Design review of a minibinder against a Shewanella ArsR family regulator

The target was an ArsR family transcriptional regulator from Shewanella, possibly a single domain of the full protein. Its sequence was: MMTSPSAPMPKLTDEQQEFGQWLLQGNSLFLCSEICSDFGKVDGIETFNGHFQKRTLFRLKREGLLTETTIFEMGIRWQKLSLNERGKQLLTNSEVKAHA

The starting design was a helical minibinder of 82 residues: HLSLAEQRQKARQFAARALQNIRQAQQHVEDGRKAGPKSGAEAEEEARDLMGMIREQFREFREEYPSPEVAEDLAELRRALQ

The two are predicted to dock like this:
Amino acid sequence: MMTSPSAPMPKLTDEQQEFGQWLLQGNSLFLCSEICSDFGKVDGIETFNGHFQKRTLFRLKREGLLTETTIFEMGIRWQKLSLNERGKQLLTNSEVKAHA
Amino acid sequence: HLSLAEQRQKARQFAARALQNIRQAQQHVEDGRKAGPKSGAEAEEEARDLMGMIREQFREFREEYPSPEVAEDLAELRRALQ
Repeated sequence: MMTSPSAPMPKLTDEQQEFGQWLLQGNSLFLCSEICSDFGKVDGIETFNGHFQKRTLFRLKREGLLTETTIFEMGIRWQKLSLNERGKQLLTNSEVKAHA
Repeated sequence: HLSLAEQRQKARQFAARALQNIRQAQQHVEDGRKAGPKSGAEAEEEARDLMGMIREQFREFREEYPSPEVAEDLAELRRALQ
């Protein structure tokens, strides 16, 4: 039995797919990476109308579907997260299949 | 260039803050387990993700400040991260 790092991502729930589609629209969000009292907090999801689950974000991160860019806001380190090319391709293919 | 004293001060601040976040993650796991097996599994997964982020920053810190004095200041954190 062999599993490669590029194996297809496991099926997303409808709620997770909705979050993925929000990212596909060009949205980004932020994860606090500063070792401080805000560590692990998420920001920038105010325009997402679905049910946000932090575990969905971490799943996409683990699957290698996100571009992660370090930014500083008021001296606090955050990761700006958005879909990378692999993530965009997978979610675009899922959207096409849903409408076919 | 930071002096050794400044490097040690940064290390102690980093370690204290990281240890606080580790304790908070452990508390989150305990709370999740009390709420039920599914909540416990979710809390454990989140804690592993957060610990991974701390380990990565610890590794980067050690690479930037490799002196044995700084390693001594980070010893408690290293043990907590295993």

The site on the target combined a loop bearing Ser33, Ile35, Cys36 and Phe39 with a helical surface where Phe58 lay among the basic residues Lys54, Arg55, Arg59, Lys61 and Arg62. Strand residues, including Leu31 and Arg77, completed it. The binder's first helix faced the loop, and its second helix ran across both the loop and the basic surface. All structures and binding effects described here came from computational prediction rather than measurement.

The first round tried E42D in the binder's second helix, and predicted binding remained comparable to that of the starting design. Glu42 had formed a salt bridge with the target's Arg55, and Asp42 kept that pairing while also resting against the arginine. A shorter acid apparently served about as well here, and the edit was not kept.

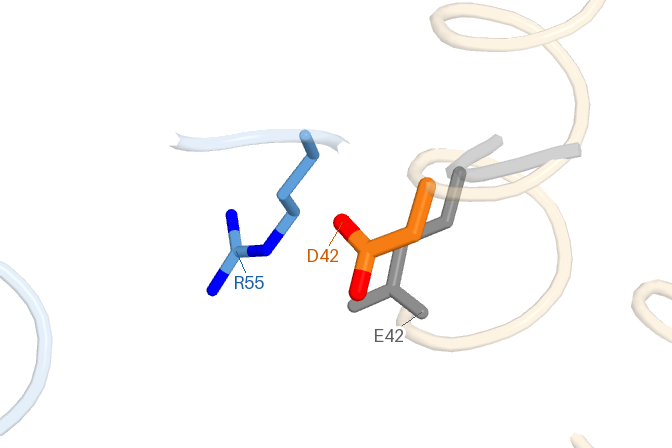
The E42D edit beside the target's Arg55, with the old side chain in gray, the new one in orange and the target's residues in blue. The close-ups each come from a single predicted structure, whose polar contacts are dashed; some don't hold up in repeat predictions, and the text doesn't count them.

Round two made F14A in the first helix, and the variant showed a large loss of predicted affinity relative to the starting design. Phe14 had lain against the target's Ile35, and with alanine there the binder could not be placed reliably. Cutting the side chain back to a methyl group probably removed an important hydrophobic contact, and Phe14 stayed.

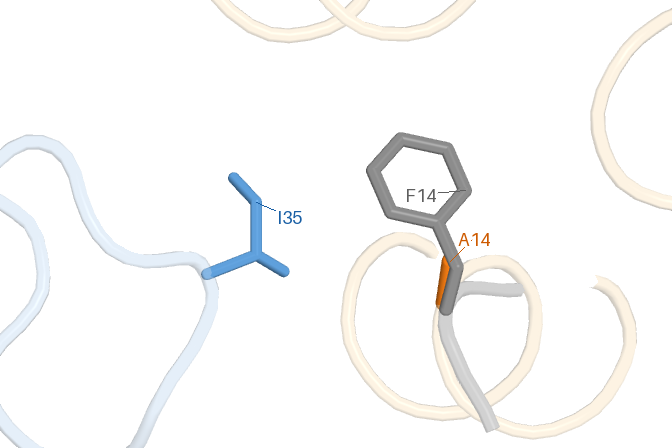
The F14A variant laid onto the earlier design's pose, with the target's Ile35.

Round three tried F14S, and with this edit the binder was expected to fall far short of the starting design. Again the contact between Phe14 and the target's Ile35 gave way to a complex of uncertain arrangement. Serine is small and polar, so it presumably covered the isoleucine no better than alanine had. The edit was dropped.

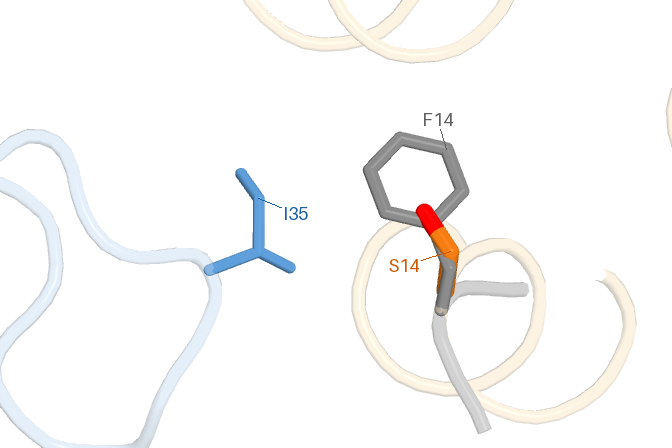
The F14S variant overlaid on the earlier design's pose, near the target's Ile35.

In round four, the model estimated that Q24E boosted binding. Neither glutamine nor glutamate at this first-helix position held a steady contact with the target. Elsewhere, the binder's Gln57 exchanged its hydrogen bond to the backbone of the target's Ser33 for simple packing against that residue. Added negative charge may have suited so basic a site, but the contacts did not explain the gain. The Q24E variant became the working design.

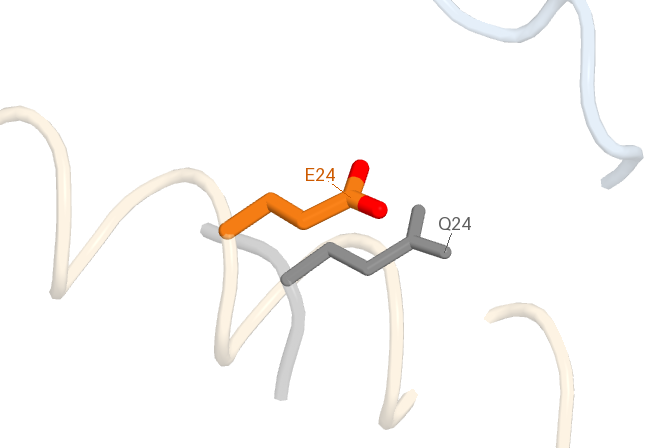
The Q24E edit, with no target residue close enough to be drawn.

Round five introduced E60D in the second helix, after which predicted binding deteriorated. In the working design Glu60 formed a salt bridge with the target's Arg77, whereas Asp60 only grazed it. The binder's Ile54 also lost contact with the target's Ile35, although the binder's Gln57 regained its backbone hydrogen bond. Aspartate is one methylene shorter than glutamate and probably lacked the reach. Glu60 was retained.

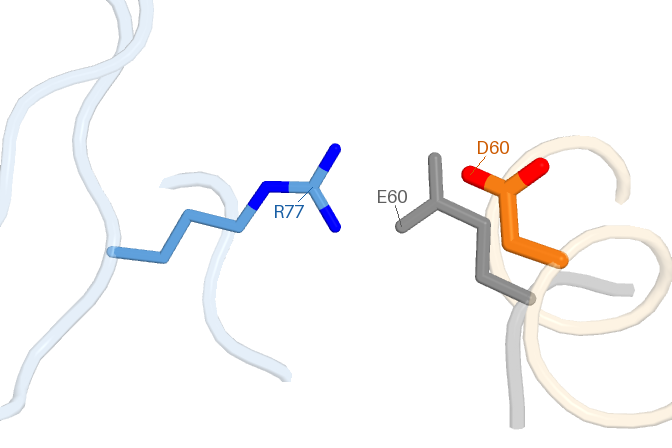
The E60D edit and the target's Arg77.

Round six tested E46D, also in the second helix, and the variant showed a loss of computed affinity compared with the working design. Glu46 had paired with the target's Lys54, and with Asp46 no dependable bound arrangement emerged. Since the charge was unchanged, the result suggested that this salt bridge needed glutamate's length. The edit was set aside.

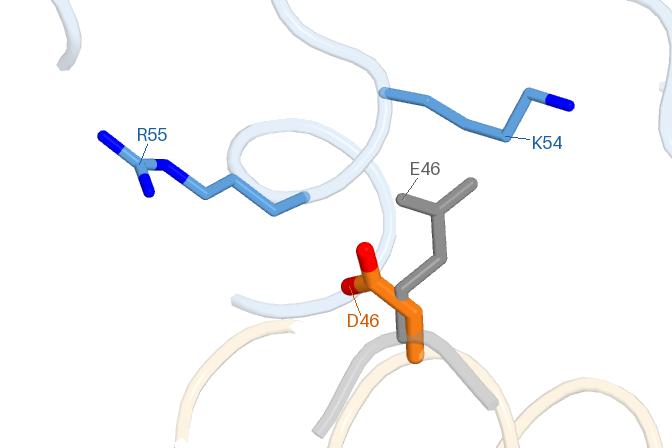
The E46D edit with the target's Lys54 and Arg55.

With R17L in the first helix, the binder of round seven was predicted to underperform the working design. Leucine lay against the target's Ile35 as arginine had, but the salt bridge from the binder's Glu46 to the target's Lys54 disappeared. The local contact did not account for the decline, though a wholly nonpolar side chain may have shifted how the binder sat on the loop. Leucine was not adopted.

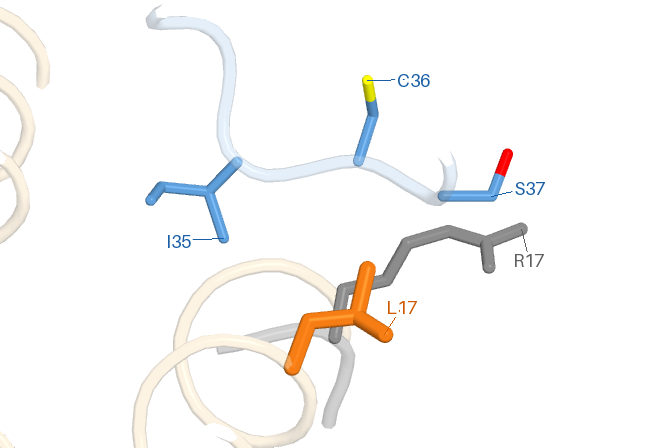
The R17L edit beside the target's Ile35, Cys36 and Ser37.

For round eight, the model estimated that L50I diminished binding. Leu50, in the middle of the second helix, had touched both Phe39 and Phe58 of the target. Ile50 reached only Phe39, and the binder's Glu46 again lost its salt bridge. Isoleucine branches closer to the backbone than leucine, and that shape seemed less able to span the aromatic rings. The working design kept Leu50.

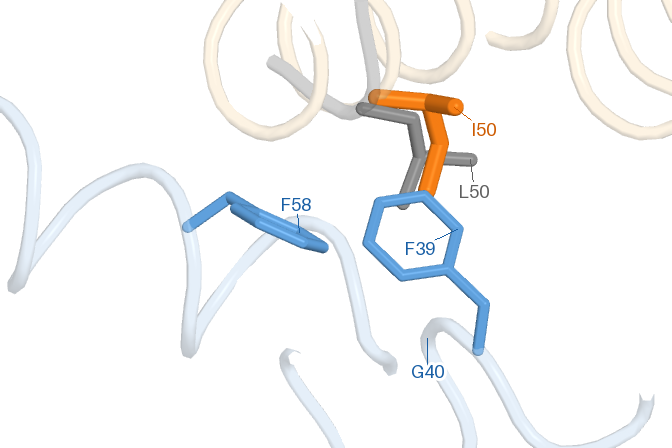
The L50I edit with the target's Phe39, Gly40 and Phe58.

Round nine brought E46W, and modelled binding deteriorated sharply. Where Glu46 had formed its salt bridge with the target's Lys54, tryptophan offered a bulky, uncharged ring, and the binder's position became uncertain. Together with E46D, this suggested that the position needed both negative charge and a suitable length. The edit was discarded.

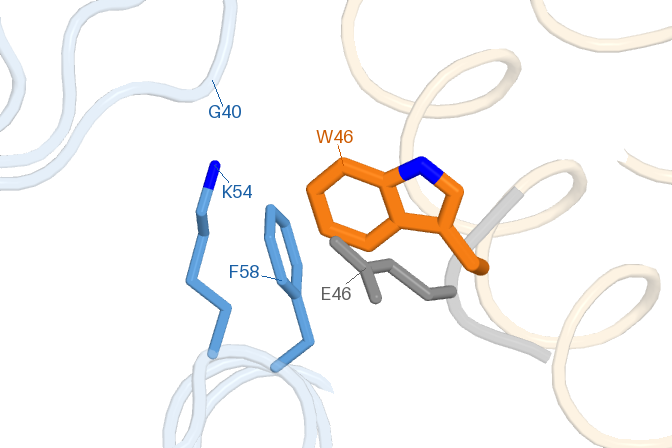
The E46W edit among the target's Gly40, Lys54 and Phe58.

In round ten, the binder carrying I54T showed lower predicted affinity than the working design. Ile54, in the second helix, had nestled against Ile35 and Phe39 of the target loop, and the variant gave no trustworthy placement from which to read new contacts. Threonine is branched like isoleucine but smaller and more polar, which likely made it a poor partner for that hydrophobic patch. Ile54 remained.

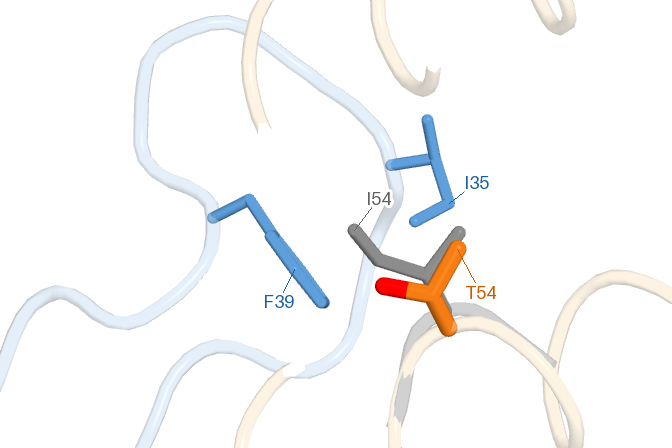
The I54T edit with the target's Ile35 and Phe39.

Round eleven repeated F14S, now alongside Q24E, and the binder was expected to trail the working design by a wide margin. Without Phe14 against the target's Ile35, the complex again could not be modelled with confidence. The binder's Glu24 evidently did not make up for the missing ring, and the working design was unchanged.

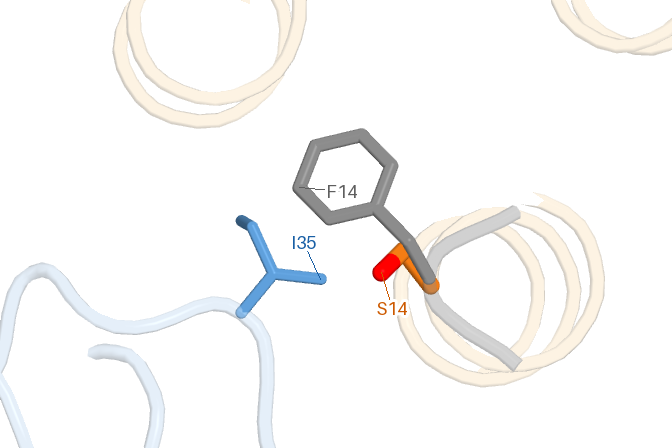
The F14S variant superimposed on the earlier design's pose, with the target's Ile35.

In round twelve, R17F was estimated to weaken binding greatly. Arg17 had rested on the target's Ile35, but with phenylalanine there the binder found no convincing fit. A rigid ring may have been harder to accommodate beside the loop than a flexible chain, and like leucine it lacked a polar tip. The edit was not carried forward.

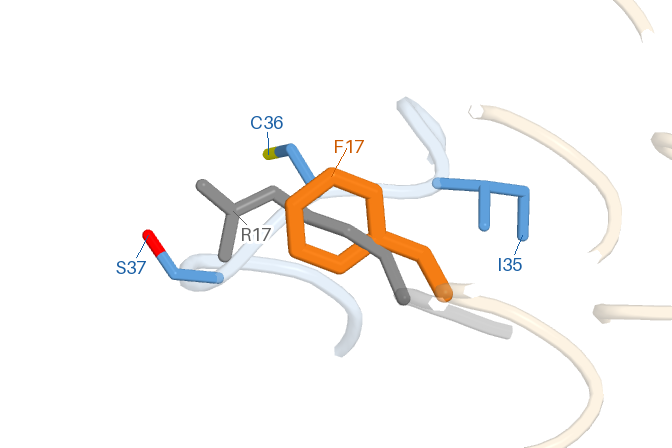
The R17F edit with the target's Ile35, Cys36 and Ser37.

Round thirteen made E42Y, and predicted binding improved. In the working design, Glu42 had both leaned on the target's Arg55 and formed a salt bridge with it. Tyr42 kept the packing and made a hydrogen bond instead, while the binder's Gln57 returned from packing against the target's Ser33 to bonding with its backbone. A negative charge was thus apparently dispensable at position 42, perhaps because tyrosine offers arginine a broad surface as well as a polar group. E42Y joined Q24E in the working design.

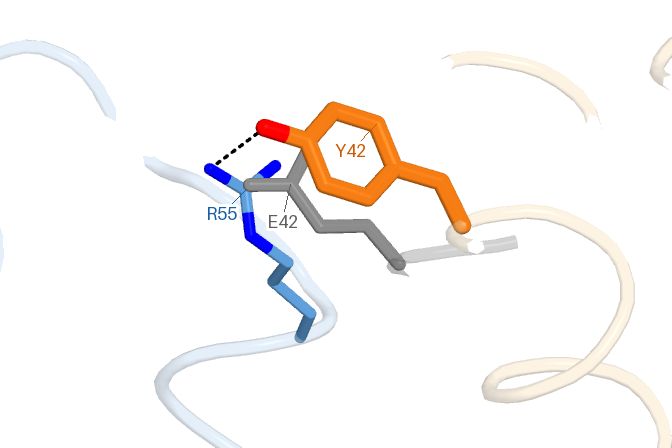
The E42Y edit beside the target's Arg55.

In round fourteen, the binder carrying R17Q showed a gain in computed affinity over the working design. Gln17 kept arginine's contact with the target's Ile35 and added one with Cys36, although the binder's Gln57 lost its hydrogen bond to the target backbone. Set against leucine and phenylalanine, glutamine suggested that this position favored a flexible, polar side chain, and shedding a positive charge may also have helped near a basic site. The edit was kept.

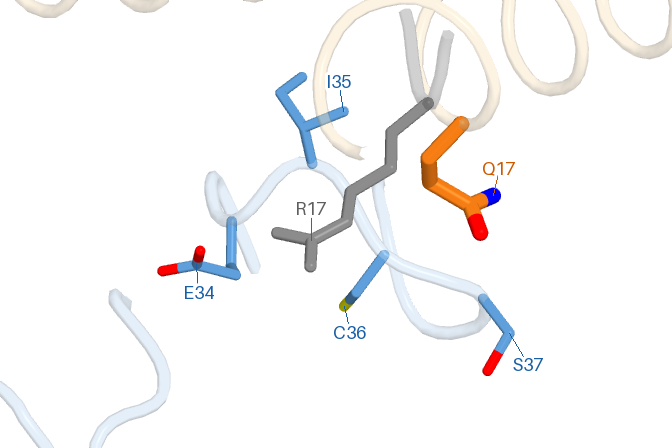
The R17Q edit with the target's Glu34, Ile35, Cys36 and Ser37.

With A25I in the first helix, the binder of round fifteen was predicted to outbind the working design by a wide margin. Ala25 had made no lasting contact with the target, and Ile25 only brushed the target's Phe39. More changed along the second helix, where Glu45 gained packing and a salt bridge with the target's Arg59, and Glu46 settled against the target's Lys54. Meanwhile the binder's Asp49 lost its salt bridge to the target's Arg62, and the binder's Met53 left the target's Phe58. The larger side chain may have adjusted how the helices sat on the site, since its slight direct contact hardly explained so large a gain. A25I entered the working design.

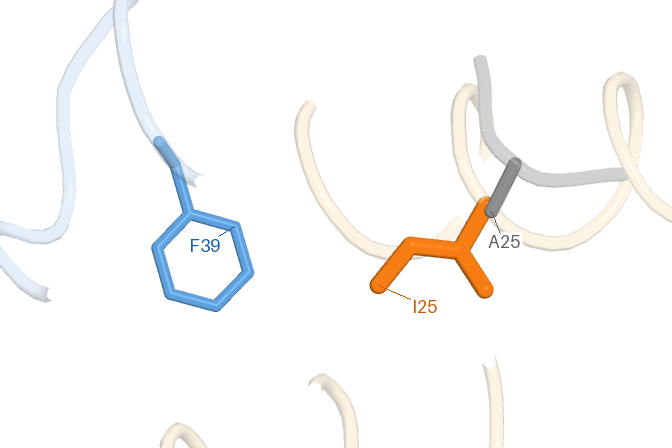
The A25I edit and the target's Phe39.

For round sixteen, the model estimated that F14R diminished binding. Phe14 had lain against the target's Ile35, whereas Arg14 only skimmed that residue and the neighboring Glu34. The binder's Glu45 also lost its hold on the target's Arg59, though a close approach of like charges between the binder's Arg48 and the target's Arg62 went away. As with alanine and serine, the likely cost was the loss of hydrophobic cover for Ile35. Phe14 was retained.

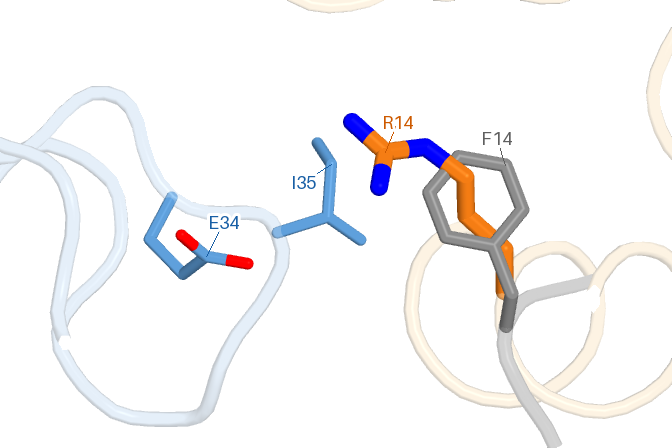
The F14R edit with the target's Glu34 and Ile35.

The best design overall carried R17Q, Q24E, A25I and E42Y, and was predicted to bind far better than the starting design, with a confidently modelled interface. Its sequence was: HLSLAEQRQKARQFAAQALQNIREIQQHVEDGRKAGPKSGAYAEEEARDLMGMIREQFREFREEYPSPEVAEDLAELRRALQ

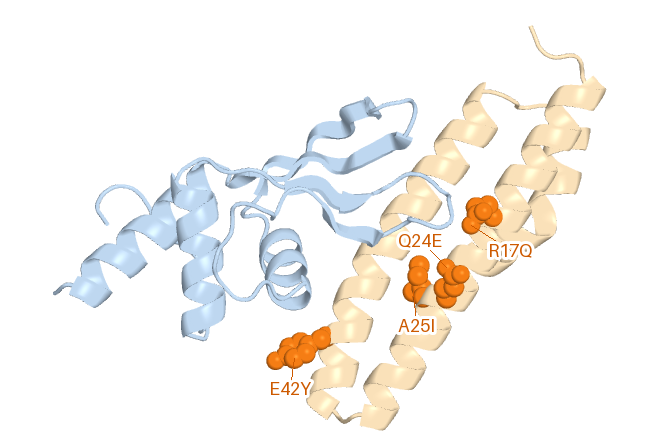
The whole final complex, with the target in pale blue, the binder in pale orange and the side chains changed by R17Q, Q24E, A25I and E42Y as orange spheres.

Taken together, the predictions favored a binder that covered the target's Ile35, Phe39 and Phe58 with well-fitted hydrophobic side chains. The binder's Phe14 lay on Ile35, its Ile54 spanned Ile35 and Phe39, and its Leu50 spanned Phe39 and Phe58. Beside the target loop, glutamine was preferred at binder position 17 and isoleucine at 25. The binder's Met53 added packing, and its Asn21 and Gln57 hydrogen bonded to the loop backbone in the final model, though none of these three was varied.

Around that center, the predictions favored acids long enough to reach the target's basic residues, notably glutamate at binder position 46 for Lys54 and at 60 for Arg77. The binder's Glu45 and Asp49, both untested, supplied further salt bridges, and its Glu24 helped without a steady contact. Opposite the target's Arg55, tyrosine at position 42 was preferred to an acid. The changes to avoid, on this computed evidence, were small or charged residues at binder position 14, leucine or phenylalanine at 17, shorter acids at 46 and 60, a bulky ring at 46, isoleucine's early branching at 50 and a smaller, more polar side chain at 54.